The starting design is a nanobody that lies against a largely helical face of the ribonuclease VapC, from an unclassified member of Candidatus Micrarchaeota. All structures and effects on binding described here are computed, not measured, and may be mistaken.

Target sequence: MDYVDANIIIYAFLDEGAKSEACKRLLTDADLVTSSLSLDEVAYKLFKKVSPAFASTALKILLSSPRLAIVPFQHEHFSVFTELVESGIYPRDAVHAATALKSNCKFIYSEDGDFDRLSIPRKTPW

Starting nanobody: QVQLVETGGGLVQPGGSLRLSCTASGFTGILFFETWYRQAPGKQRELVAVITNFGDITNYTDSVRGRFTISRDNTKNMVYLQMNSLKPEDTAVYYCNVNNSKSWGQGTQVTVSS

The two are predicted to dock like this:
């Protein structure tokens, strides 16, 4: 399984063009993991850019997807999270990284080059 | 390049029914979800119904739940909104959308009046 960060999900819901199409394809075709924090980030962006109603609809779509495992950020993630923050990873990215590591993900799908500092390789859907 | 065409609107009495149709020509991407929106005079466009391409999930705004049904015919690339038990409050221009595209059709007018 591979990890997907919030911005990949946001691209699928908001943008048009090749990046957005690749993100839609990824979310449709692949078995993925993300953090529950990603739902907050997606909802916040869609709330601001579109509407509360659309943000709620997008959350329902994500929660109903049979291919997306949404992992709650729990106490067991915090030891890895703390180490990542100490190493200089921004805390929000460290939530995603800790979740990906604890879920034994092979790749992180993200446009954010900060994830290149991790042992898990990063790629984009495009 | 998506071109959205809404049809099926009209004048109807309260309690009546209409079926709206949506075609999306020039669409070549992955179909993710389809929506119906409406806009009454002086109001912002509001979400009415959504149907997903996976999980067979539909959702509705509260004011139409139980009266409206969104559906899709994949063989015809058509999306429908069956509107029953229409009320004057349902009077609006109705728009469909695919994947929350920035492209919009002209919409179809629904008027519910005695």
């Amino acid at each position: 399984m591979d990890y997907v960060d919030a911005n990949i999900i946001i691209y699928a819901f908001l943008d048009e063009g090749a990046k957005s199409e690749a993100c839609k394809r990824l979310l449709t075709d692949a078995d993925l993991v993300t953090s529950s924090l990603s739902l907050d980030e997606v909802a916040y962006k869609l709330f601001k850019k579109v509407s509360p109603a659309f943000a709620s609809t997008a959350l329902k779509i994500l929660l109903s997807s049979p291919r997306l495992a949404i992992v709650p950020f729990q106490h067991e993630h915090f030891s890895v999270f703390t180490e990542l923050v100490e190493s200089g990873i921004y805390p929000r990215d460290a939530v995603h990284a800790a979740t990906a590591l604890k879920s034994n993900c092979k790749f992180i799908y993200s446009e954010d080059g900060d994830f290149d500092r991790l042992s898990i390789p990063r790629k984009t859907p495009w | 390049q998506v071109q959205l065409v809404e049809t099926g609107g009209g004048l109807v009495q309260p309690g009546g029914s209409l079926r709206l149709s949506c075609t999306a020509s020039g669409f070549t991407g992955i179909l993710f979800f389809e929506t119906w929106y409406r806009q009454a005079p002086g109001k912002q466009r509001e979400l009415v119904a959504v149907i997903t391409n996976f999980g067979d999930i539909t959702n509705y705004t509260d004011s139409v739940r139980g009266r409206f049904t969104i559906s899709r015919d994949n063989t015809k690339n058509m999306v429908y909104l069956q509107m029953n038990s229409l009320k004057p409050e349902d009077t609006a221009v109705y728009y469909c959308n695919v994947n929350n595209s920035k492209s919009w059709g002209q919409g179809t007018q629904v008027t519910v009046s005695s």

Residues are numbered sequentially along each chain, not by an antibody scheme. In the binder's CDR1, Ile30 lies by target Glu21 and Arg25, while Phe32 and Phe33 gather around target Phe13. CDR2 and framework Leu47 cover the target stretch from Thr57 to Ser65, and CDR3 reaches target Glu16, Lys24 and Phe54. Each round changes the baseline, the best design so far.

## Round 1: position 100

The change N100M, in CDR3, leaves computed binding about level. Asparagine and methionine both rest against target Phe54, so the more hydrophobic side chain finds no new partner. The starting design remains the baseline.

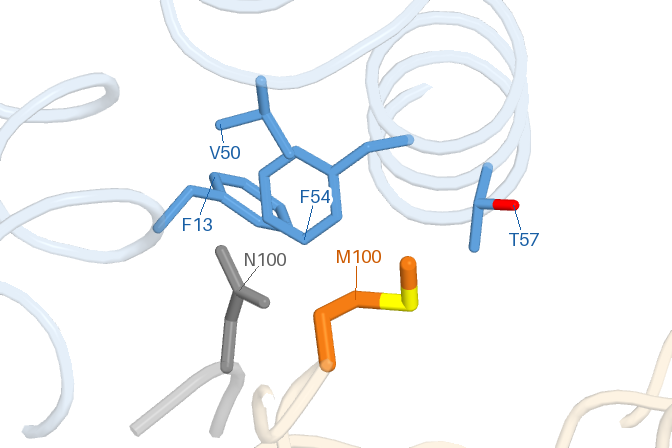
N100M near target Phe13, Val50, Phe54 and Thr57, with the old side chain gray, the new one orange and target residues blue. Here and below, any dashes link polar atoms that lie close in one sampled model; only those that persist from model to model count as bonds in the text.

## Round 2: position 55

With G55W in CDR2, predicted affinity rises. Glycine has no lasting contact with the target, whereas tryptophan lies against target Ser65 and Pro66. Its neighbor, binder Phe54, shifts from target Ile61 and Ser65 to Thr28. The broad indole ring probably helps by covering more surface, and proline is a good partner for an aromatic face. Trp55 enters the baseline.

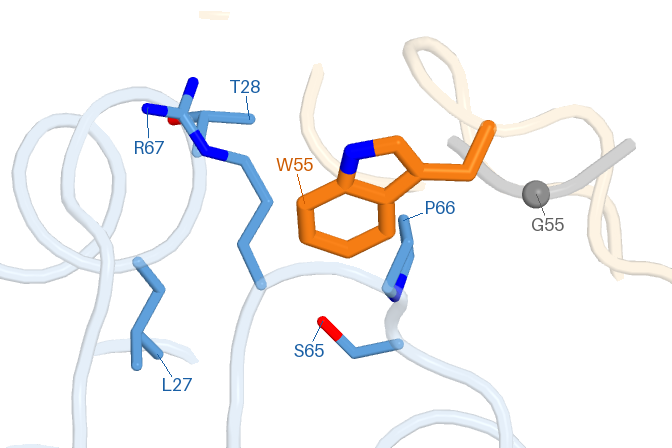
G55W beside target Thr28, Ser65 and Pro66.

## Round 3: positions 33, 57 and 99

F33Y in CDR1, I57F in CDR2 and N99D in CDR3 are made together, and computed binding goes up. Tyr33 keeps the aromatic contacts with target Phe13 and Phe54, touches Ile61 and adds a hydrogen bond to the Phe13 backbone. Phe57 extends isoleucine's coverage of target Ile61 and Ser64 to Lys60. Asp99 turns a simple contact with target Lys24 into a salt bridge.

Elsewhere, binder Trp55 gains a hydrogen bond to target Ser64, while binder Asn59 loses one to Thr57. Each change makes chemical sense, but none can be credited separately. All three are carried forward.

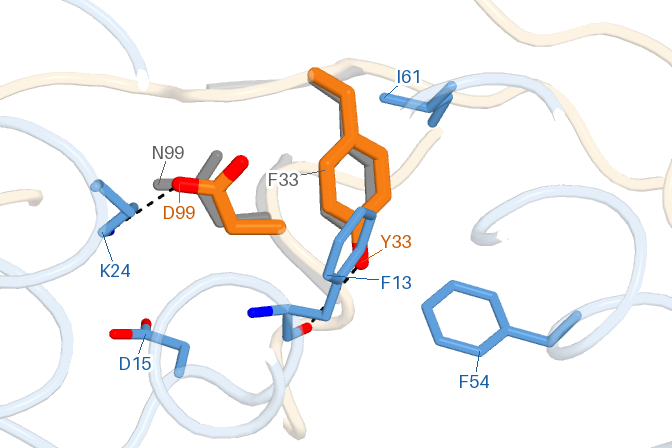
F33Y and N99D with target Phe13, Lys24, Phe54 and Ile61.

## Round 4: positions 50 and 53

Predicted affinity rises when V50A and N53T are combined in CDR2. Alanine only grazes target Thr57, which valine pressed against, and neither residue at binder position 53 holds a target contact. These local contacts do not explain the gain. It may be indirect, since binder Asn59 recovers its hydrogen bond to target Thr57 and the Lys102 backbone bonds to target Glu16. Both changes join the baseline.

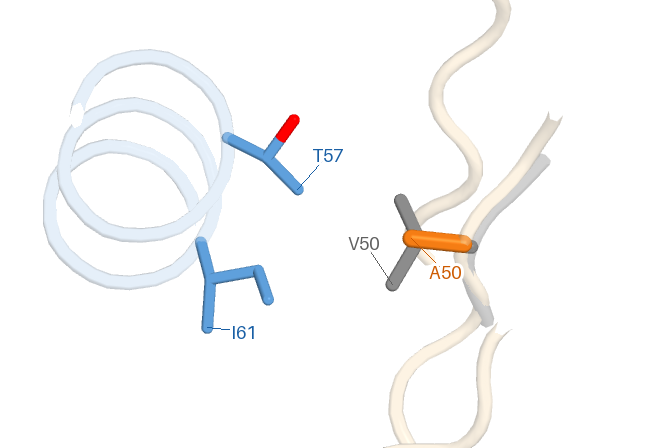
V50A next to target Thr57 and Ile61.

## Round 5: position 55

W55S sends computed binding sharply down. Serine preserves the hydrogen bond to target Ser64 but gives up tryptophan's packing against Ile61, Ser64, Ser65 and Pro66. Binder Phe54 moves back toward target Ile61 and Ser65 without making up the loss. This suggests that the ring's surface matters more than the hydrogen bond, and Trp55 stays.

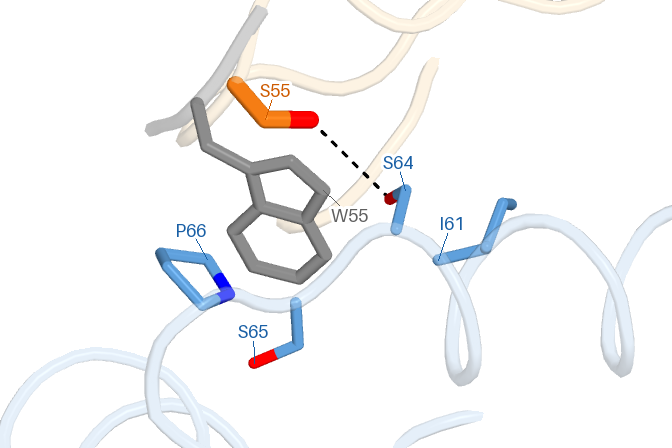
W55S with target Ile61, Ser64, Ser65 and Pro66.

## Round 6: position 52

After T52N in CDR2, predicted affinity falls. Both side chains touch target Ile61, but a polar amide is probably a poorer neighbor for isoleucine than threonine with its methyl group. Farther off, binder Asn100 leaves target Phe54 and Lys102 loses its backbone bond to Glu16. The baseline keeps Thr52.

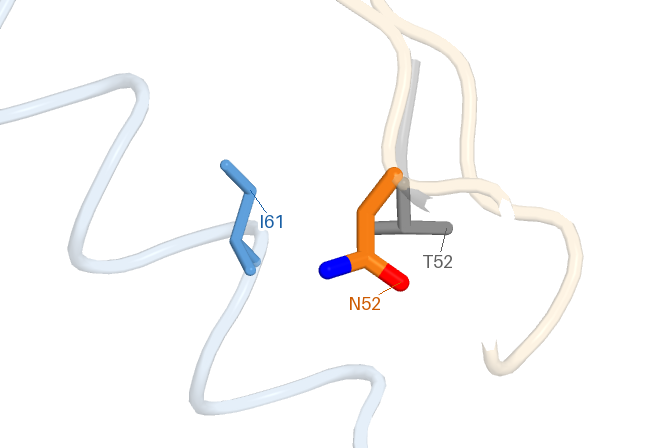
T52N against target Ile61.

## Round 7: positions 54 and 55

Pairing F54I with W55R in CDR2 makes predicted affinity fall steeply. The model no longer places the binder reliably, so there are no new contacts to interpret. The changes remove the ring that meets target Thr28 and the ring that spans Ile61 to Pro66. Losing both plausibly unseats the loop, though their shares cannot be separated. Neither change is kept.

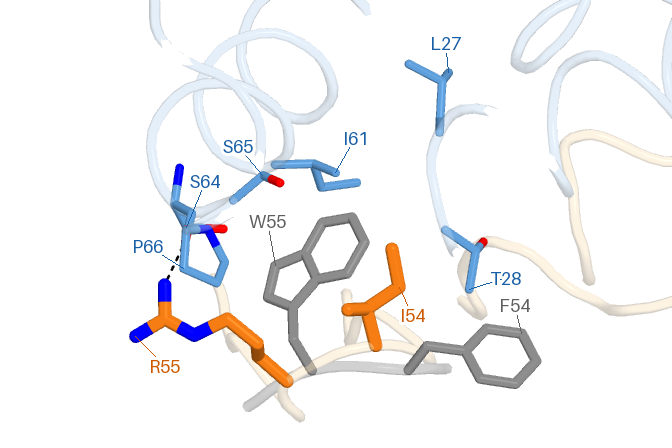
F54I and W55R near target Thr28, Ile61, Ser64, Ser65 and Pro66.

## Round 8: position 100

Computed binding goes down with N100S. Serine forms a hydrogen bond to the backbone of target Phe13 but lacks asparagine's contact with target Phe54. Since methionine kept that contact without penalty, reaching the aromatic ring seems worth more than the new bond. Asn100 is retained.

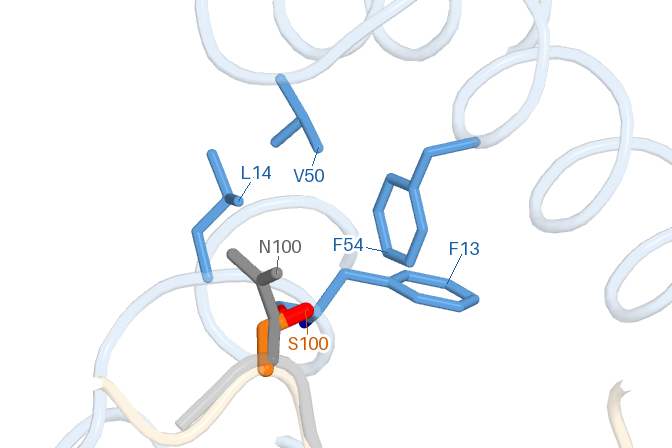
N100S among target Phe13, Leu14, Val50 and Phe54.

## Round 9: positions 55 and 57

W55G and F57I restore two starting residues, and computed binding goes down a long way. Gly55 has no steady hold on the target. Ile57 still touches target Ser64 but, unlike phenylalanine, misses Lys60 and Ile61. Both changes thin the cover over target Ile61, a likely cause of the decline. The baseline stands.

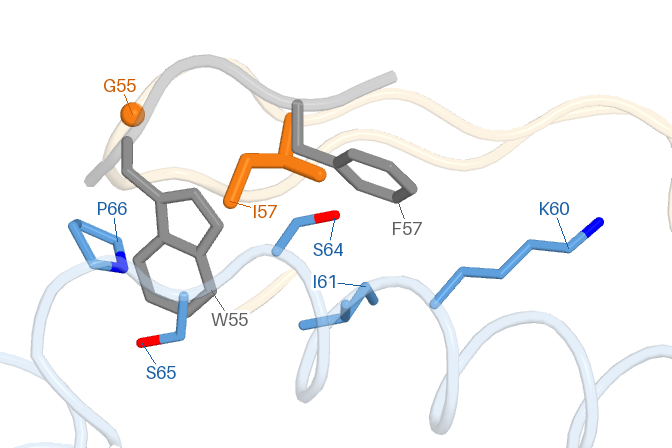
W55G and F57I along target Lys60, Ile61, Ser64, Ser65 and Pro66.

## Round 10: positions 55 and 99

A large fall in predicted affinity follows W55G combined with D99E. The longer glutamate preserves the salt bridge to target Lys24, although binder Ile30 loses its hold on that lysine. Glycine again forfeits all of tryptophan's contacts, which is the more likely source of the loss. Both changes are discarded.

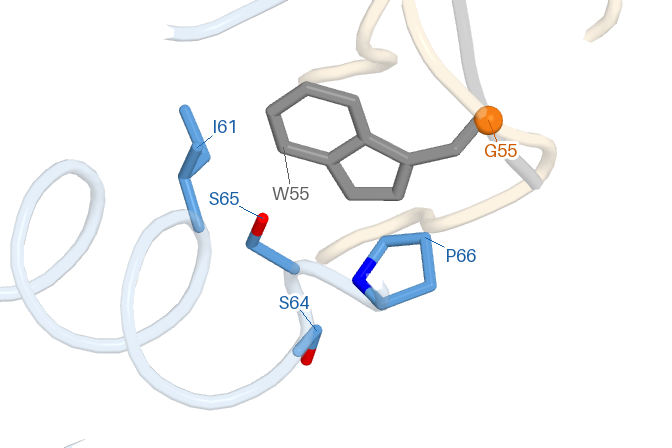
W55G with target Ile61, Ser64, Ser65 and Pro66.

## Round 11: position 55

With W55G alone, predicted affinity falls sharply. The packing from target Ile61 to Pro66 disappears, along with the Ser64 hydrogen bond, and binder Asn100 slips off target Phe54. Removing the indole is thus enough for a large loss, so the previous two rounds say little about F57I or D99E. Trp55 remains.

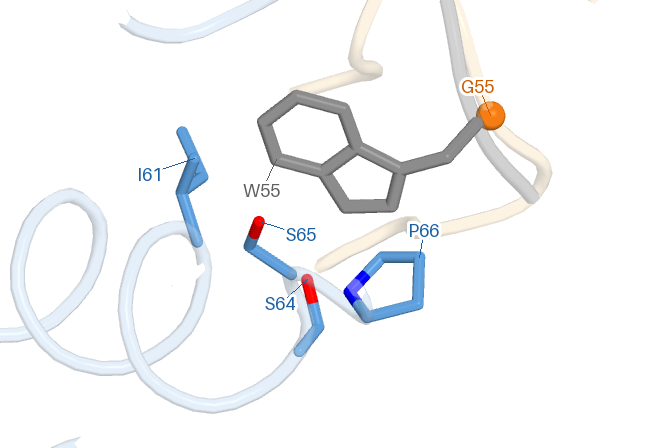
The single change W55G beside target Ile61, Ser64, Ser65 and Pro66.

## Round 12: position 100

N100F makes no appreciable difference to computed binding. Phenylalanine keeps the contact with target Phe54 and extends to Leu14 and Val50. The CDR3 backbone trades Lys102's hydrogen bond to target Glu16 for one between Asp99 and target Asp15. The site appears to accept a large hydrophobic group without rewarding it, and the baseline is unchanged.

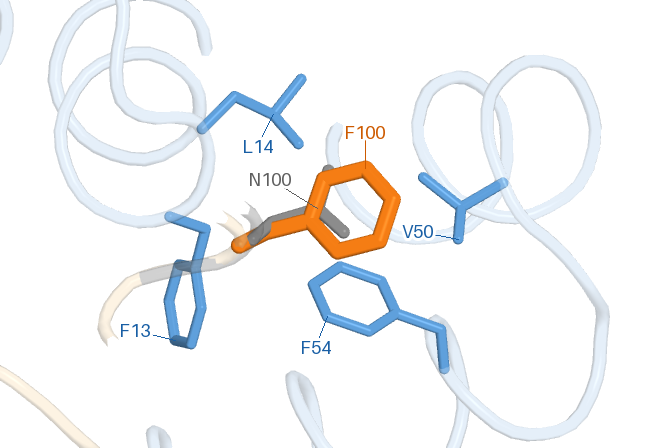
N100F with target Phe13, Leu14, Val50 and Phe54.

## Round 13: positions 30 and 100

When I30D in CDR1 accompanies N100T, computed binding goes far down. Asp30 keeps the backbone hydrogen bond to target Glu21 but loses isoleucine's contacts with Lys24 and Arg25. Despite their positive charges, no salt bridge forms, and nearby Glu21 may repel the acid. Thr100 bonds to the target Phe13 backbone and touches Val50 but, like serine, leaves Phe54. Either change could contribute, and neither is adopted.

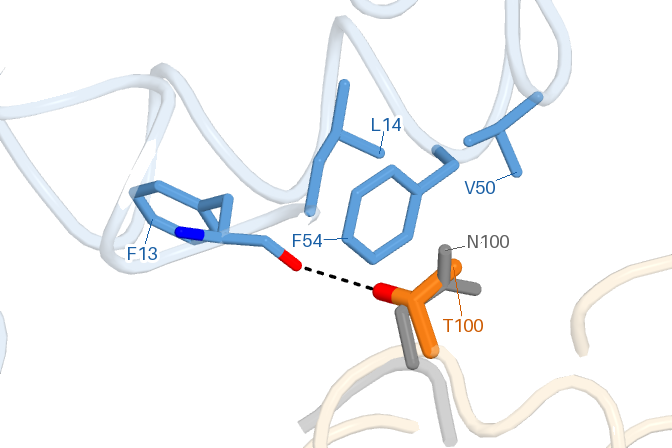
N100T near target Phe13, Leu14, Val50 and Phe54.

## Round 14: positions 33 and 100

Predicted affinity falls for the combination of Y33V and N100H. Valine still touches target Phe13 and Ile61 but has neither tyrosine's hydrogen bond nor its reach to target Phe54. His100 also leaves that ring, settling on target Val50. Binder Leu47 picks up the Phe54 contact, apparently without compensating. The cost cannot be assigned to either change, and the baseline holds.

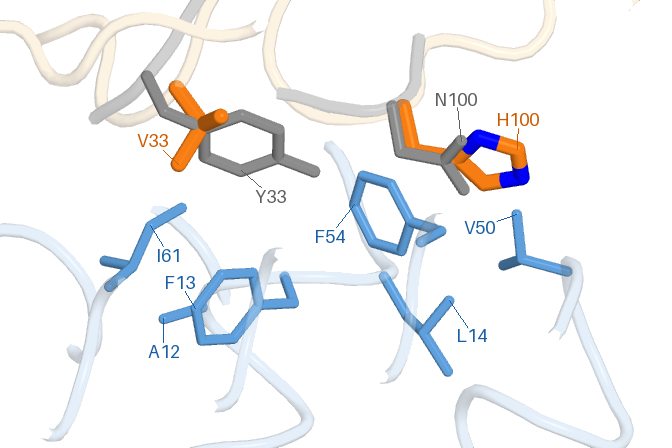
Y33V and N100H with target Phe13, Val50, Phe54 and Ile61.

## Round 15: positions 32 and 50

F32M in CDR1 and A50G in CDR2 together bring a steep fall in predicted affinity. Met32 keeps phenylalanine's contacts with target Phe13, Lys24 and Leu27 and adds Thr28, while Gly50 loses only a faint touch on Thr57. However, binder Ile30 and Tyr33 lose their hydrogen bonds to target Lys24 and Phe13. A rigid ring may brace CDR1 better, or glycine may loosen the binder. Both changes are dropped.

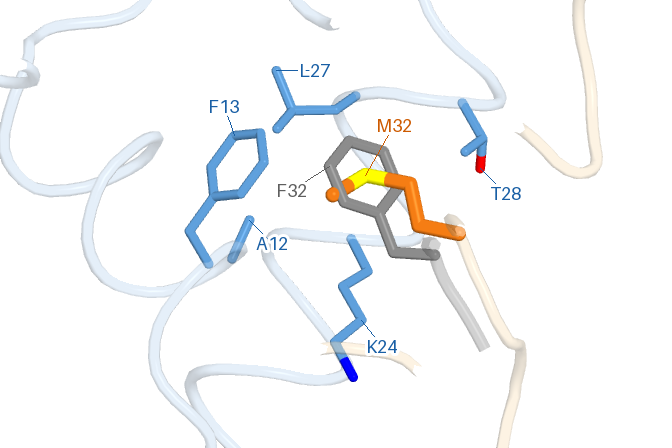
F32M among target Phe13, Lys24, Leu27 and Thr28.

## Round 16: position 33

Under Y33G, computed binding goes down drastically, and the binder has no dependable modelled position. Tyrosine lay against target Phe13, Phe54 and Ile61 and bonded to the Phe13 backbone. Glycine offers no side chain in its place, probably leaving a hole in the hydrophobic center of the interface. Tyr33 stays.

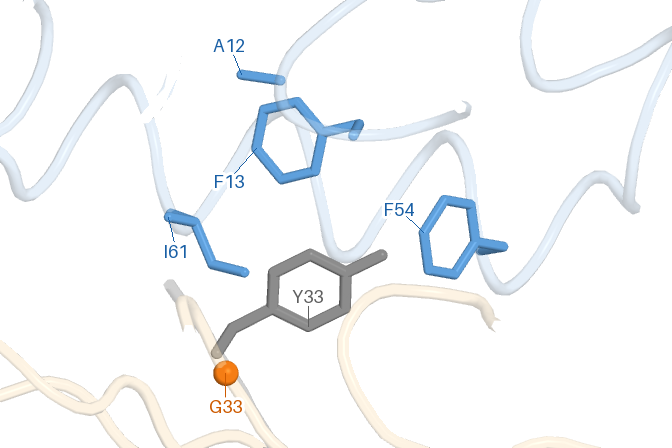
Y33G with target Ala12, Phe13, Phe54 and Ile61.

## Round 17: position 30

The change I30W makes predicted affinity fall. Tryptophan retains the contact with target Arg25 and the backbone bond to Lys24, but loses isoleucine's packing on Lys24 and its backbone bond to Glu21. The bulky ring may keep the loop from sitting as snugly against this helix. The baseline retains Ile30.

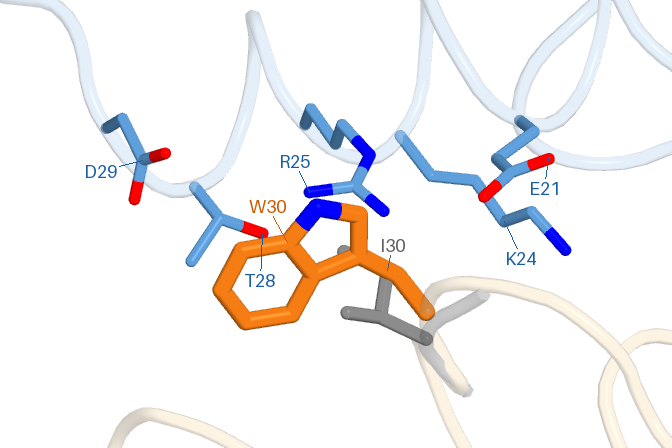
I30W beside target Glu21, Lys24 and Arg25.

## Round 18: positions 33 and 57

With Y33W and F57W, computed binding goes down. Each tryptophan touches the same target residues as the ring it replaces, but Trp33 lacks the hydrogen bond to the Phe13 backbone. Binder Ile30 and Asn59 also lose their bonds to target Lys24 and Thr57. The larger rings seem to disturb polar contacts without reaching new partners, though neither is tested alone. The baseline stands.

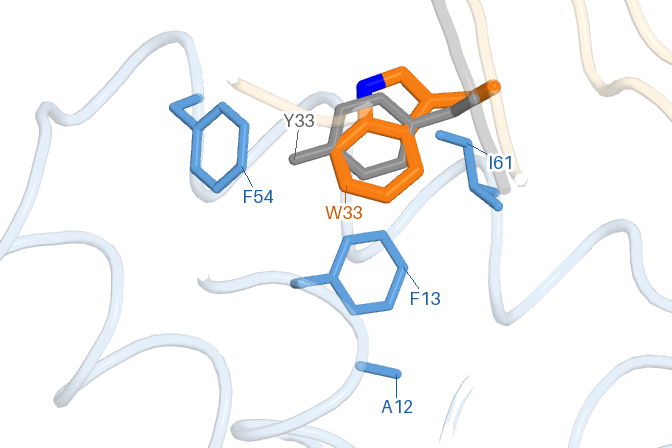
Y33W with target Ala12, Phe13, Phe54 and Ile61.

## The final design and the target's preferences

The best design is the baseline from round 4, carrying F33Y, V50A, N53T, G55W, I57F and N99D. Its predicted affinity is far above that of the start, and its interface is modelled with confidence.

Final nanobody: QVQLVETGGGLVQPGGSLRLSCTASGFTGILFYETWYRQAPGKQRELVAAITTFWDFTNYTDSVRGRFTISRDNTKNMVYLQMNSLKPEDTAVYYCNVDNSKSWGQGTQVTVSS

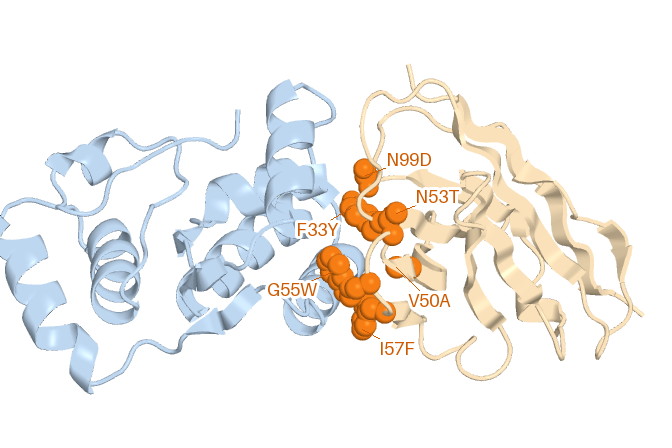
The final complex, with the target pale blue, the binder pale orange and side chains that differ from the start as orange spheres.

The predictions favor a binder built around two aromatic anchors. Tryptophan at position 55 covers the target from Ile61 to Pro66, and tyrosine at 33 sits among target Phe13, Phe54 and Ile61 while bonding to the Phe13 backbone. Around them, the favored design has phenylalanines at 32, 54 and 57, alanine at 50, threonine at 53, and aspartate at 99 opposite target Lys24, although these are only tested in combinations.

Elsewhere the predictions prefer compact side chains with nonpolar surface: isoleucine at 30 against target Lys24 and Arg25, and threonine at 52 against Ile61. Binder position 100 accepts asparagine, methionine or phenylalanine, all of which reach target Phe54. The computed results argue most strongly against stripping away either anchor. They also discourage trading packing for a lone hydrogen bond, and adding bulk where it finds no new target surface.